A serine set between a proline and a cysteine, in a short helix, is the landmark of this site on a DUF2769 domain-containing protein. The binder is an antibody Fv, whose light chain (LC) meets that helix while its heavy chain (HC) reaches the neighbouring loops.

Target sequence: MEKFLQIAKSMEGMSKEELAKSLEGKKSMCICGNCPSYDECTKNKEELLFCAIGKSECMITMKGCVCPSCPVTSDMGLTHSYFCTRGSEKQQRGM

Starting binder: VH: DVQLKQSGSSLVQPSQSLSVTCTVSGFSLTLHQDHWVRQSPGKGLEWLGVIDEEDYTIYNAAFISRLSITKDNSKSQVFFKMNSLQARDTAIYYCARQVVYGETYLPMMYWGQGTSVTVSS VL: DIQVTQTPSSLSASLGGKVTITCKTSQDIKIVLAWYQHKPGKGPRLLIHYAKTLHPGIPSRFSGSGSGRDYSFSISNLEPEDIATYYCLQHLWKYTFGGGTKLEIK

Co-folded model of the target and the binder:
Amino acid sequence: MEKFLQIAKSMEGMSKEELAKSLEGKKSMCICGNCPSYDECTKNKEELLFCAIGKSECMITMKGCVCPSCPVTSDMGLTHSYFCTRGSEKQQRGM
Amino acid sequence: DVQLKQSGSSLVQPSQSLSVTCTVSGFSLTLHQDHWVRQSPGKGLEWLGVIDEEDYTIYNAAFISRLSITKDNSKSQVFFKMNSLQARDTAIYYCARQVVYGETYLPMMYWGQGTSVTVSS
Amino acid sequence: DIQVTQTPSSLSASLGGKVTITCKTSQDIKIVLAWYQHKPGKGPRLLIHYAKTLHPGIPSRFSGSGSGRDYSFSISNLEPEDIATYYCLQHLWKYTFGGGTKLEIK
């Protein structure tokens, strides 16, 4: 089974506390704050982990994407990018 | 078997421009980003810039005023242009492709053969 | 921009021995660091990704470690084919190679 699918299934089985701890750990690896497209709106809302959580609530003007460099990409087996405007990996796969 | 094949000028007069074309073959369609890197005597490897899947470019600050990276996806080609070359720009210039490999993004994985560029005095 | 200091600039070691190369960065790069091997006449070869993850096909005698601003790379059981120049690459923001380490085997 593909790495992302294994992780997504595992997260479905987590308790609320387990999921929150898992996501907090992934936030520490997240490099969205270093992205040229990360703007004042996303900063003020402290948005991170668009790849797992979903697209930003902000109206982002894209200036490039650093998601391919992000350790969360390897950790979760992600193969998409531009998550902040296009949705999470799961959403971009139509899951 | 992914191949990056480079073509372009190898002997450049001072103050002239360098143009190199990187043609990619044998590649299955995945998200990718295309980089240019040079190896100069005494400095080793030096990253120059990248063009991503949405045509956004990011350049090394030391080169941004004289560097242009563009591409033509219909021909699977990436174009590198650097203006105002001087003797210190003598180097081997590489294109490199960053891809998703085995469900993971990797840094630059596939490399061209290199274009040896000499800037004459 | 992120500066990368790689040490040492050159090494000489015996066959079967072990060497260690370090890279220090000007800021925390959250393990977004790779190691490359570069031989004359060839393109660089990716050895390690995200500080410690061996690329498929790379022998386990290559290893990496580190976090934050401090990263190490080691080759154990040195073989003649390990004669090369080794580079770290930070790729958290933009792409910065270390200065390189030229390895010779005596």

Binder residues carry HC or LC, and all others belong to the target. Numbering runs sequentially along each chain. Every structure here, and every gain, loss or tie in binding, is computed rather than measured. Each variant is built on the current lead, initially the starting binder.

## Variant 1

Problem: Is HC p.Met108Ile harmful or helpful?

Solution: Helpful, by prediction, and the variant becomes the current lead. Neither side chain at this CDR-H3 position keeps contact with the target, and HC Tyr56 loses its hydrogen bond to the Met62 backbone. The contacts do not explain the gain.

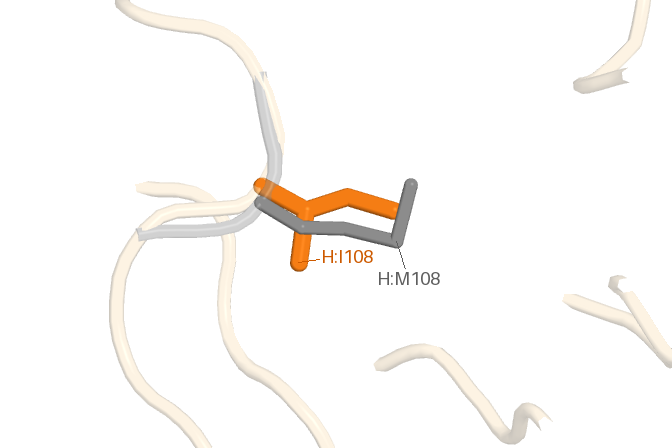
HC p.Met108Ile, with no target residue near enough to draw; close-ups show old side chains in gray, new ones in orange and target residues in blue. Throughout, dashed lines are the polar contacts of just the one model drawn; some don't hold up in repeat predictions, and the text doesn't count them.

## Variant 2

Problem: Is it true, as my colleague thinks, that HC p.Glu103Ala binds more poorly than the current lead?

Solution: No, predicted binding is comparable, and the lead stands. The CDR-H3 glutamate lies against Glu2 and Lys3 and hydrogen-bonds to the Lys3 backbone. Alanine only grazes Gly77 and Leu78, and HC Leu31 leaves His80. The glutamate's contacts seem dispensable, perhaps because repulsion from Glu2 offsets them.

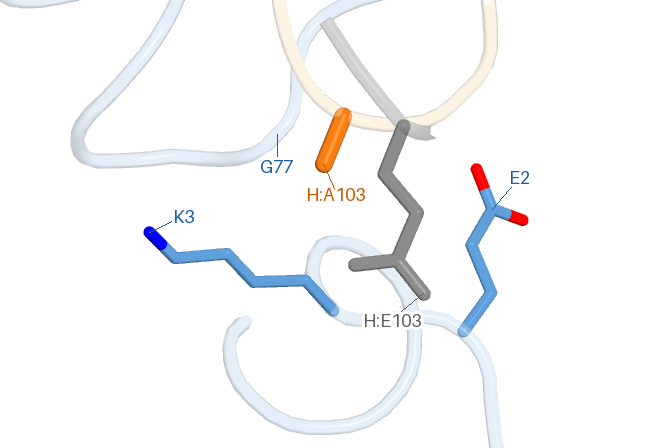
HC p.Glu103Ala with target Glu2, Lys3 and Gly77.

## Variant 3

Problem: Judge LC p.Lys30Trp/p.His49Arg: does binding drop?

Solution: Yes, predicted binding drops steeply, and the pair is discarded. In the lead, LC Lys30 of CDR-L1 hydrogen-bonds to the Cys30 backbone, while framework LC His49 has no lasting target contact. The variant cannot be placed reliably, so neither mutation can be singled out.

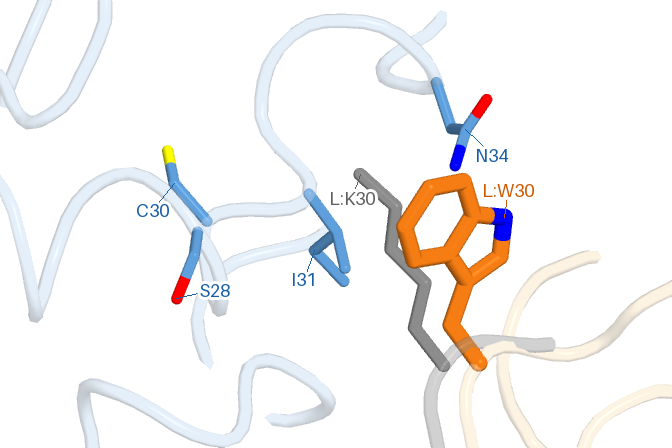
LC p.Lys30Trp with target Ser28, Cys30, Ile31 and Asn34.

## Variant 4

Problem: Does HC p.Val100Ile/LC p.Val32Ile help or harm?

Solution: Neither, the prediction suggests, so both valines stay. HC Ile100 in CDR-H3 rests on Thr79 as valine does. LC Ile32 in CDR-L1 keeps Ser69 and Pro71 and adds target Ile31. Losses elsewhere may cancel that addition: HC Tyr56 leaves Lys63 and Gly64, and LC Lys30 loses its hydrogen bond.

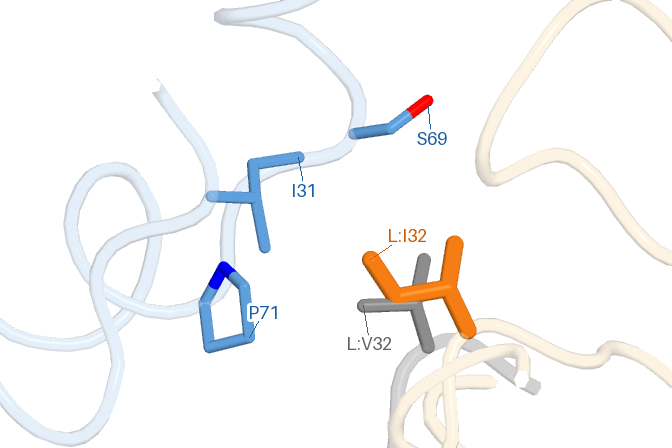
LC p.Val32Ile with target Ile31, Ser69 and Pro71.

## Variant 5

Problem: My colleague expects HC p.Tyr105Ser/LC p.His91Phe to weaken binding. Do you agree?

Solution: No, it is predicted to bind more strongly, and both mutations join the lead. In CDR-H3, HC Tyr105 lies across Pro68, Thr73 and Thr79, whereas serine hydrogen-bonds through its backbone to Ser74. In CDR-L3, LC Phe91 gives up histidine's side-chain hydrogen bond to Ser69 but keeps the packing and backbone bond. LC Tyr95 now bonds to Ser69 and HC Gln33 meets Pro68, although HC Asp52 stops packing against Tyr82 and HC Glu103 leaves Glu2. This comparison cannot divide the credit.

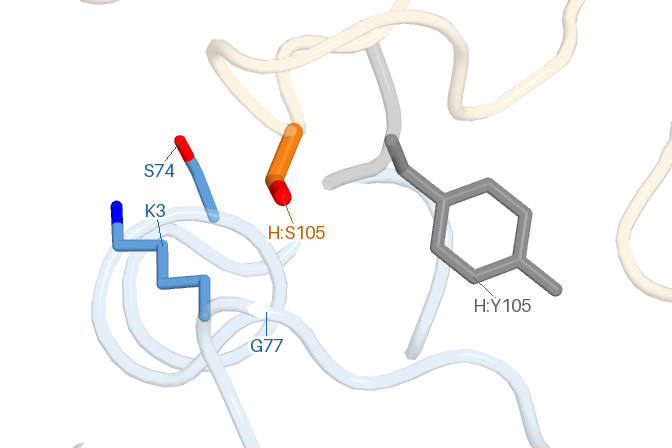
HC p.Tyr105Ser with target Lys3, Ser74 and Gly77, the old binder laid onto the new pose.

## Variant 6

Problem: Judge LC p.Val32Leu: does binding fall?

Solution: Yes, it falls in the model, and valine stays. Leucine adds target Ile31 to Ser69 and Pro71, but its neighbours pay: LC Lys30 leaves target Ile31, LC Tyr50 stops packing against Ser69, and LC Phe91 loses its backbone bond to Ser69. Since isoleucine is tolerated in variant 4, branching near the backbone may matter more than size.

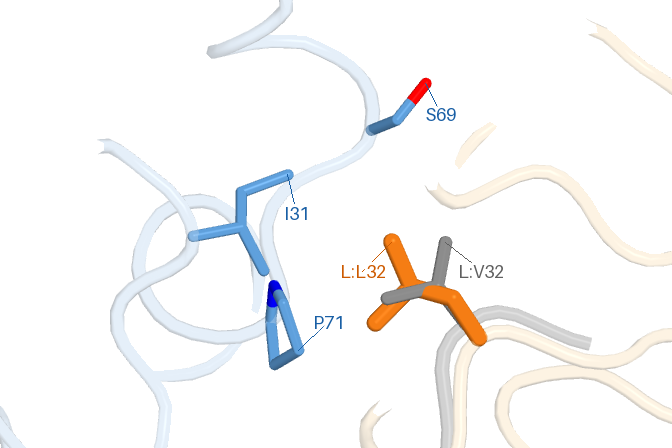
LC p.Val32Leu with target Ile31, Ser69 and Pro71.

## Variant 7

Problem: Is HC p.Ser105Tyr harmful or helpful?

Solution: Harmful, as computed, so serine stays. Restoring tyrosine recovers packing against Pro68 and Thr73, and HC Thr104 settles against Ser74, but the backbone hydrogen bond to Ser74 goes. This reversal isolates one mutation from variant 5 and favors serine, perhaps because a small residue lets the loop's backbone approach the helix.

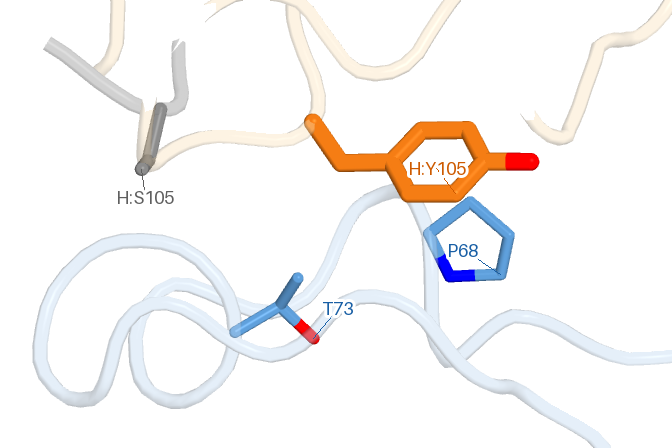
HC p.Ser105Tyr with target Pro68 and Thr73, the old binder laid onto the new pose.

## Variant 8

Problem: Does HC p.Leu31Val/LC p.Tyr50Asp bind more poorly, as my colleague suspects?

Solution: Yes, far more poorly by prediction, and the lead is unchanged. HC Val31 in CDR-H1 keeps His80 and Ser81 but loses Pro68. LC Tyr50 in CDR-L2 covers Ser69, Cys70 and Pro71 and hydrogen-bonds to the Ser69 and Cys70 backbone; aspartate merely brushes Ser74. New CDR-H3 contacts with Lys3 and Thr73 do not compensate. Either mutation could contribute.

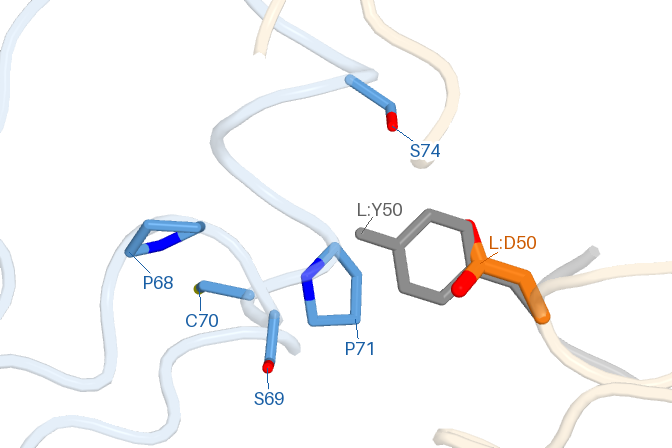
LC p.Tyr50Asp with target Pro68, Ser69, Cys70, Pro71 and Ser74.

## Variant 9

Problem: Consider LC p.Tyr50Asn: does binding drop?

Solution: Yes, computed binding drops sharply, and tyrosine is kept. Asparagine also just skims Ser74, with the same new CDR-H3 contacts. Because a neutral replacement fails on its own, charge is not needed to explain variant 8. Both short side chains probably lack the ring's surface and its reach to the helix backbone.

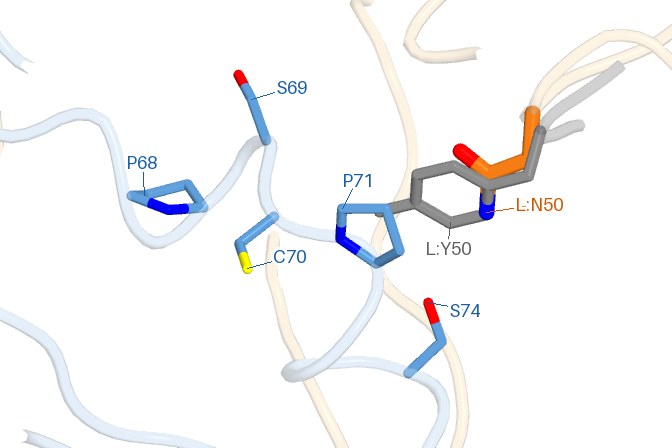
LC p.Tyr50Asn with target Pro68, Ser69, Cys70, Pro71 and Ser74.

## Variant 10

Problem: Is HC p.Ser105Val/LC p.Leu92Trp helpful or harmful?

Solution: Very harmful, in the prediction, and neither is kept. In the lead, HC Ser105 bonds to Ser74 and LC Leu92 of CDR-L3 nestles against target Ile31 and Asn34. Larger residues might crowd either spot, but no dependable pose emerges to show it.

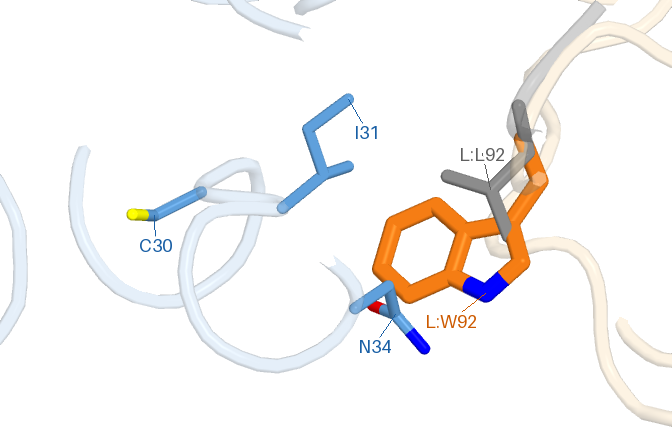
LC p.Leu92Trp with target Cys30, Ile31 and Asn34, the variant laid onto the earlier design's pose.

## Variant 11

Problem: My colleague thinks HC p.Tyr56Phe/LC p.Val32Phe binds less well. What is your opinion?

Solution: The prediction sides with your colleague by a wide margin, and the lead stands. HC Tyr56 in CDR-H2 normally lies along Met62, Lys63, Gly64 and Tyr82, and LC Val32 against Ser69 and Pro71. The variant's placement is uncertain. Variant 6 makes crowding by LC Phe32 plausible, though the lost hydroxyl may also matter.

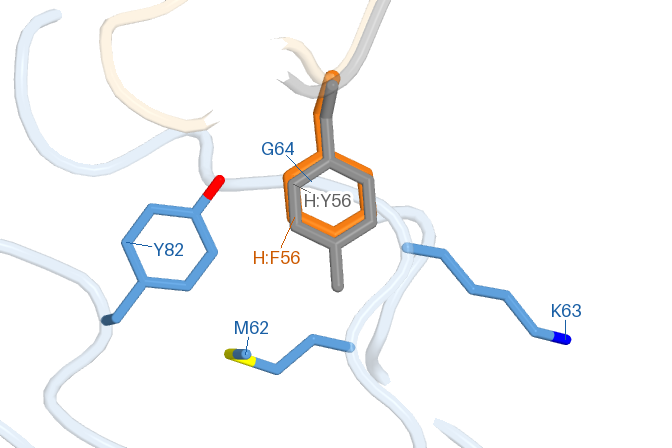
HC p.Tyr56Phe with target Met62, Lys63, Gly64 and Tyr82.

## Variant 12

Problem: Judge LC p.Phe91Gly/p.Trp93Thr: does binding decline?

Solution: No, predicted binding holds steady, and the lead is retained. LC Gly91 hardly meets Ser69, and LC Thr93 trades tryptophan's packing against Pro36 and Val66 for a glancing touch on Asn34. CDR-L1 loses contacts with target Ile31 and Ser69, while HC Asp52 regains packing against Tyr82. Neither CDR-L3 ring appears essential, though the contacts do not show why.

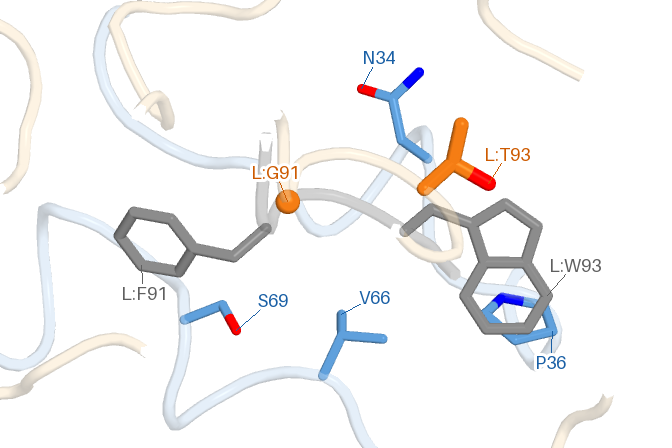
LC p.Phe91Gly/p.Trp93Thr with target Asn34, Pro36, Val66 and Ser69.

## Variant 13

Problem: Does HC p.Thr30Asn/LC p.Tyr95Ser harm or help?

Solution: It harms modelled binding and is set aside. HC Asn30 in CDR-H1 loses only a faint touch on Thr79. LC Ser95 in CDR-L3 loses the hydrogen bond to Ser69, while LC Val32 leaves Ser69 and LC Tyr50 leaves Cys70. HC Ser105 gains a bond to the Pro68 backbone. The missing tyrosine is the likelier cause, but is not isolated here.

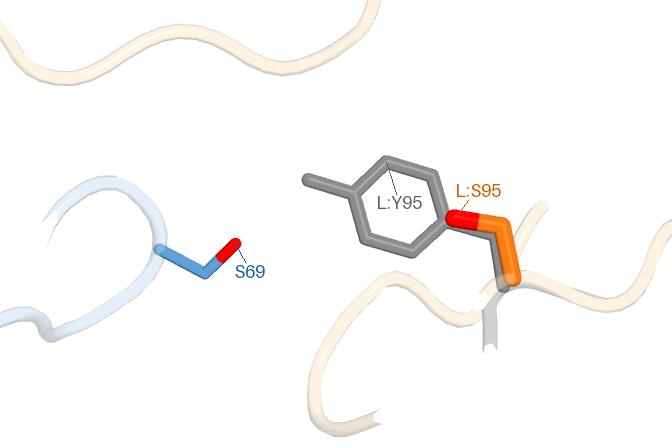
LC p.Tyr95Ser with target Ser69.

## Variant 14

Problem: Is it true, as my colleague believes, that LC p.Phe91Leu/p.Leu92Ser weakens binding?

Solution: Yes, predicted binding is much weaker, and neither is adopted. LC Leu91 scarcely reaches Ser69, and LC Tyr50 loses its packing there. LC Ser92 swaps packing against target Ile31 and Asn34 for a hydrogen bond to Asn34. New HC contacts with Ser69 and Tyr82 do not rescue it. Since variant 12 tolerates losing LC Phe91, suspicion falls, without proof, on the loss of nonpolar LC Leu92.

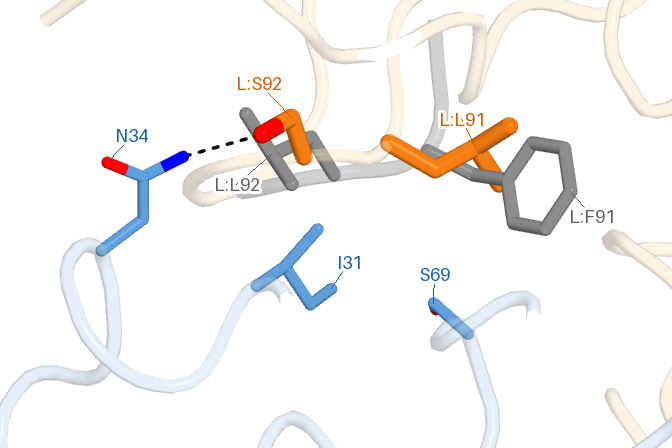
LC p.Phe91Leu/p.Leu92Ser with target Ile31, Asn34 and Ser69.

## Variant 15

Problem: Assess HC p.Ser105Thr/LC p.Ile31Tyr: does binding drop?

Solution: Yes, it drops heavily in the model, and the lead stands. HC Thr105 loses the Ser74 bond, and LC Tyr31 in CDR-L1 loses isoleucine's light touch on Pro71; neither holds a target contact. LC Val32 also leaves Pro71, and LC Tyr95 loses its Ser69 bond. Added bulk at either position may unsettle the fit around the helix.

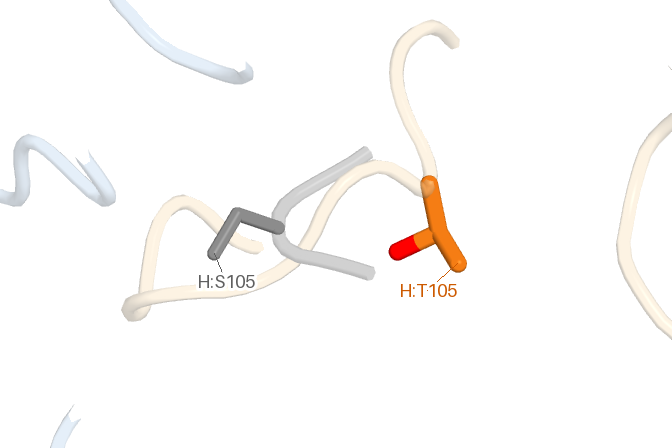
HC p.Ser105Thr, the old binder laid onto the new pose, with no target residue near enough to draw.

## Variant 16

Problem: Is LC p.Tyr95Gln harmful or helpful?

Solution: Severely harmful, by prediction, so tyrosine remains. Glutamine fails to keep the Ser69 hydrogen bond, HC Gln33 leaves Pro68, and LC Tyr50 loses its bond to Cys70. New contacts, including a bond from HC Gln98 to Ser69, are no substitute. With variant 13, this suggests that polarity is insufficient: the rigid ring probably positions the hydroxyl and steadies its surroundings.

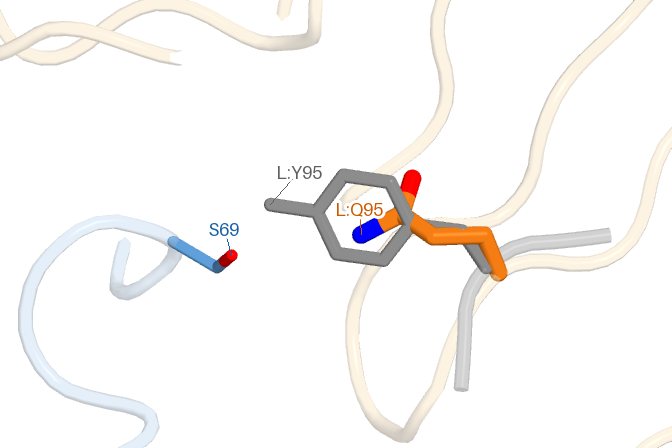
LC p.Tyr95Gln with target Ser69.

## Variant 17

Problem: My colleague thinks HC p.Thr104Glu/LC p.Trp93Thr binds more poorly than the current lead. Is that so?

Solution: No, it is predicted to bind more strongly and becomes the lead. HC Thr104 in CDR-H3 only grazes Lys3 and Ser74; glutamate forms a salt bridge with Lys3 and bonds through its backbone to Ser74. HC Ser105 gains packing against Thr73 and a bond to the Leu78 backbone. LC Thr93 again gives up Pro36 and Val66, and LC Val32 leaves Ser69. The charge pairing plausibly drives the gain, though neither mutation is tested alone.

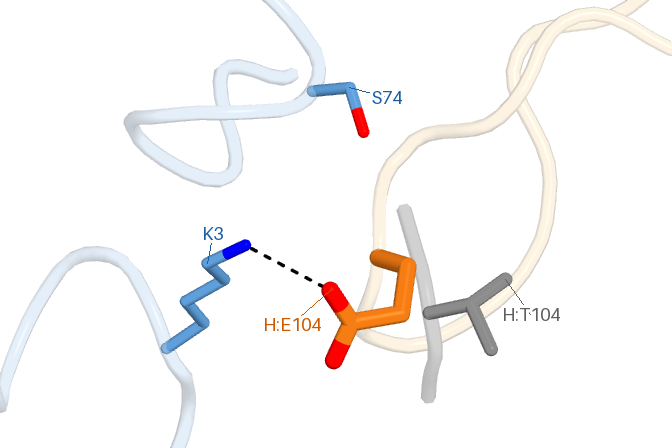
HC p.Thr104Glu with target Lys3 and Ser74.

## Variant 18

Problem: Judge LC p.Tyr50Glu: does binding fall?

Solution: Yes, predicted binding falls drastically, and tyrosine stays. The mutation removes the ring covering Ser69, Cys70 and Pro71, and no trustworthy pose results. Glutamate is longer than aspartate or asparagine, so added length alone apparently cannot replace aromatic packing and a hydroxyl.

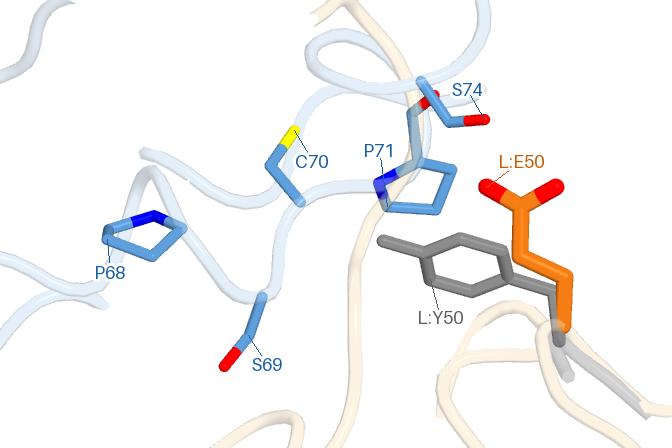
LC p.Tyr50Glu with target Pro68, Ser69, Cys70, Pro71 and Ser74, the variant laid onto the earlier design's pose.

## What the target wants

The best design is variant 17, carrying HC p.Thr104Glu/p.Tyr105Ser/p.Met108Ile and LC p.His91Phe/p.Trp93Thr. It is predicted to bind far better than the starting binder, with a confidently modelled interface.

Final binder: VH: DVQLKQSGSSLVQPSQSLSVTCTVSGFSLTLHQDHWVRQSPGKGLEWLGVIDEEDYTIYNAAFISRLSITKDNSKSQVFFKMNSLQARDTAIYYCARQVVYGEESLPIMYWGQGTSVTVSS VL: DIQVTQTPSSLSASLGGKVTITCKTSQDIKIVLAWYQHKPGKGPRLLIHYAKTLHPGIPSRFSGSGSGRDYSFSISNLEPEDIATYYCLQFLTKYTFGGGTKLEIK

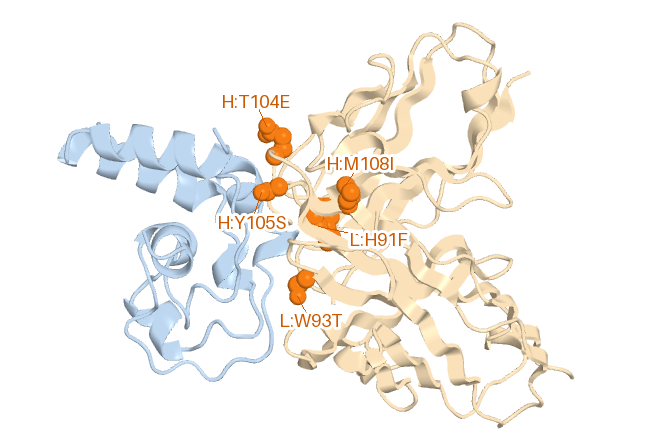
The whole final complex, with the target pale blue, the binder pale orange and side chains that differ from the start as orange spheres.

The predictions favor, above all, tyrosines at LC 50 and LC 95, the first covering Ser69 to Pro71 and bonding to the backbone, the second bonding to Ser69. Beside them they favor a compact, beta-branched residue at LC 32 and, less certainly, a nonpolar leucine at LC 92 against target Ile31 and Asn34. LC 91 and LC 93 can shed their rings together.

In CDR-H3, they favor small serine at HC 105, isoleucine at HC 108 for reasons the contacts leave open, and probably an acid at HC 104 facing Lys3. HC Leu31, HC Asp52, HC Glu53, HC Glu54 and HC Tyr56 hold the loops around Tyr82, including a salt bridge to Arg86, but none is tested alone.

The predictions argue against non-aromatic polar replacements for either key tyrosine, and against leucine at LC 32. Every variant placing a new aromatic at LC 30, 31, 32 or 92 also fares much worse, though each carries a second mutation. Added contacts seem to be worth little when they loosen the hold around Ser69.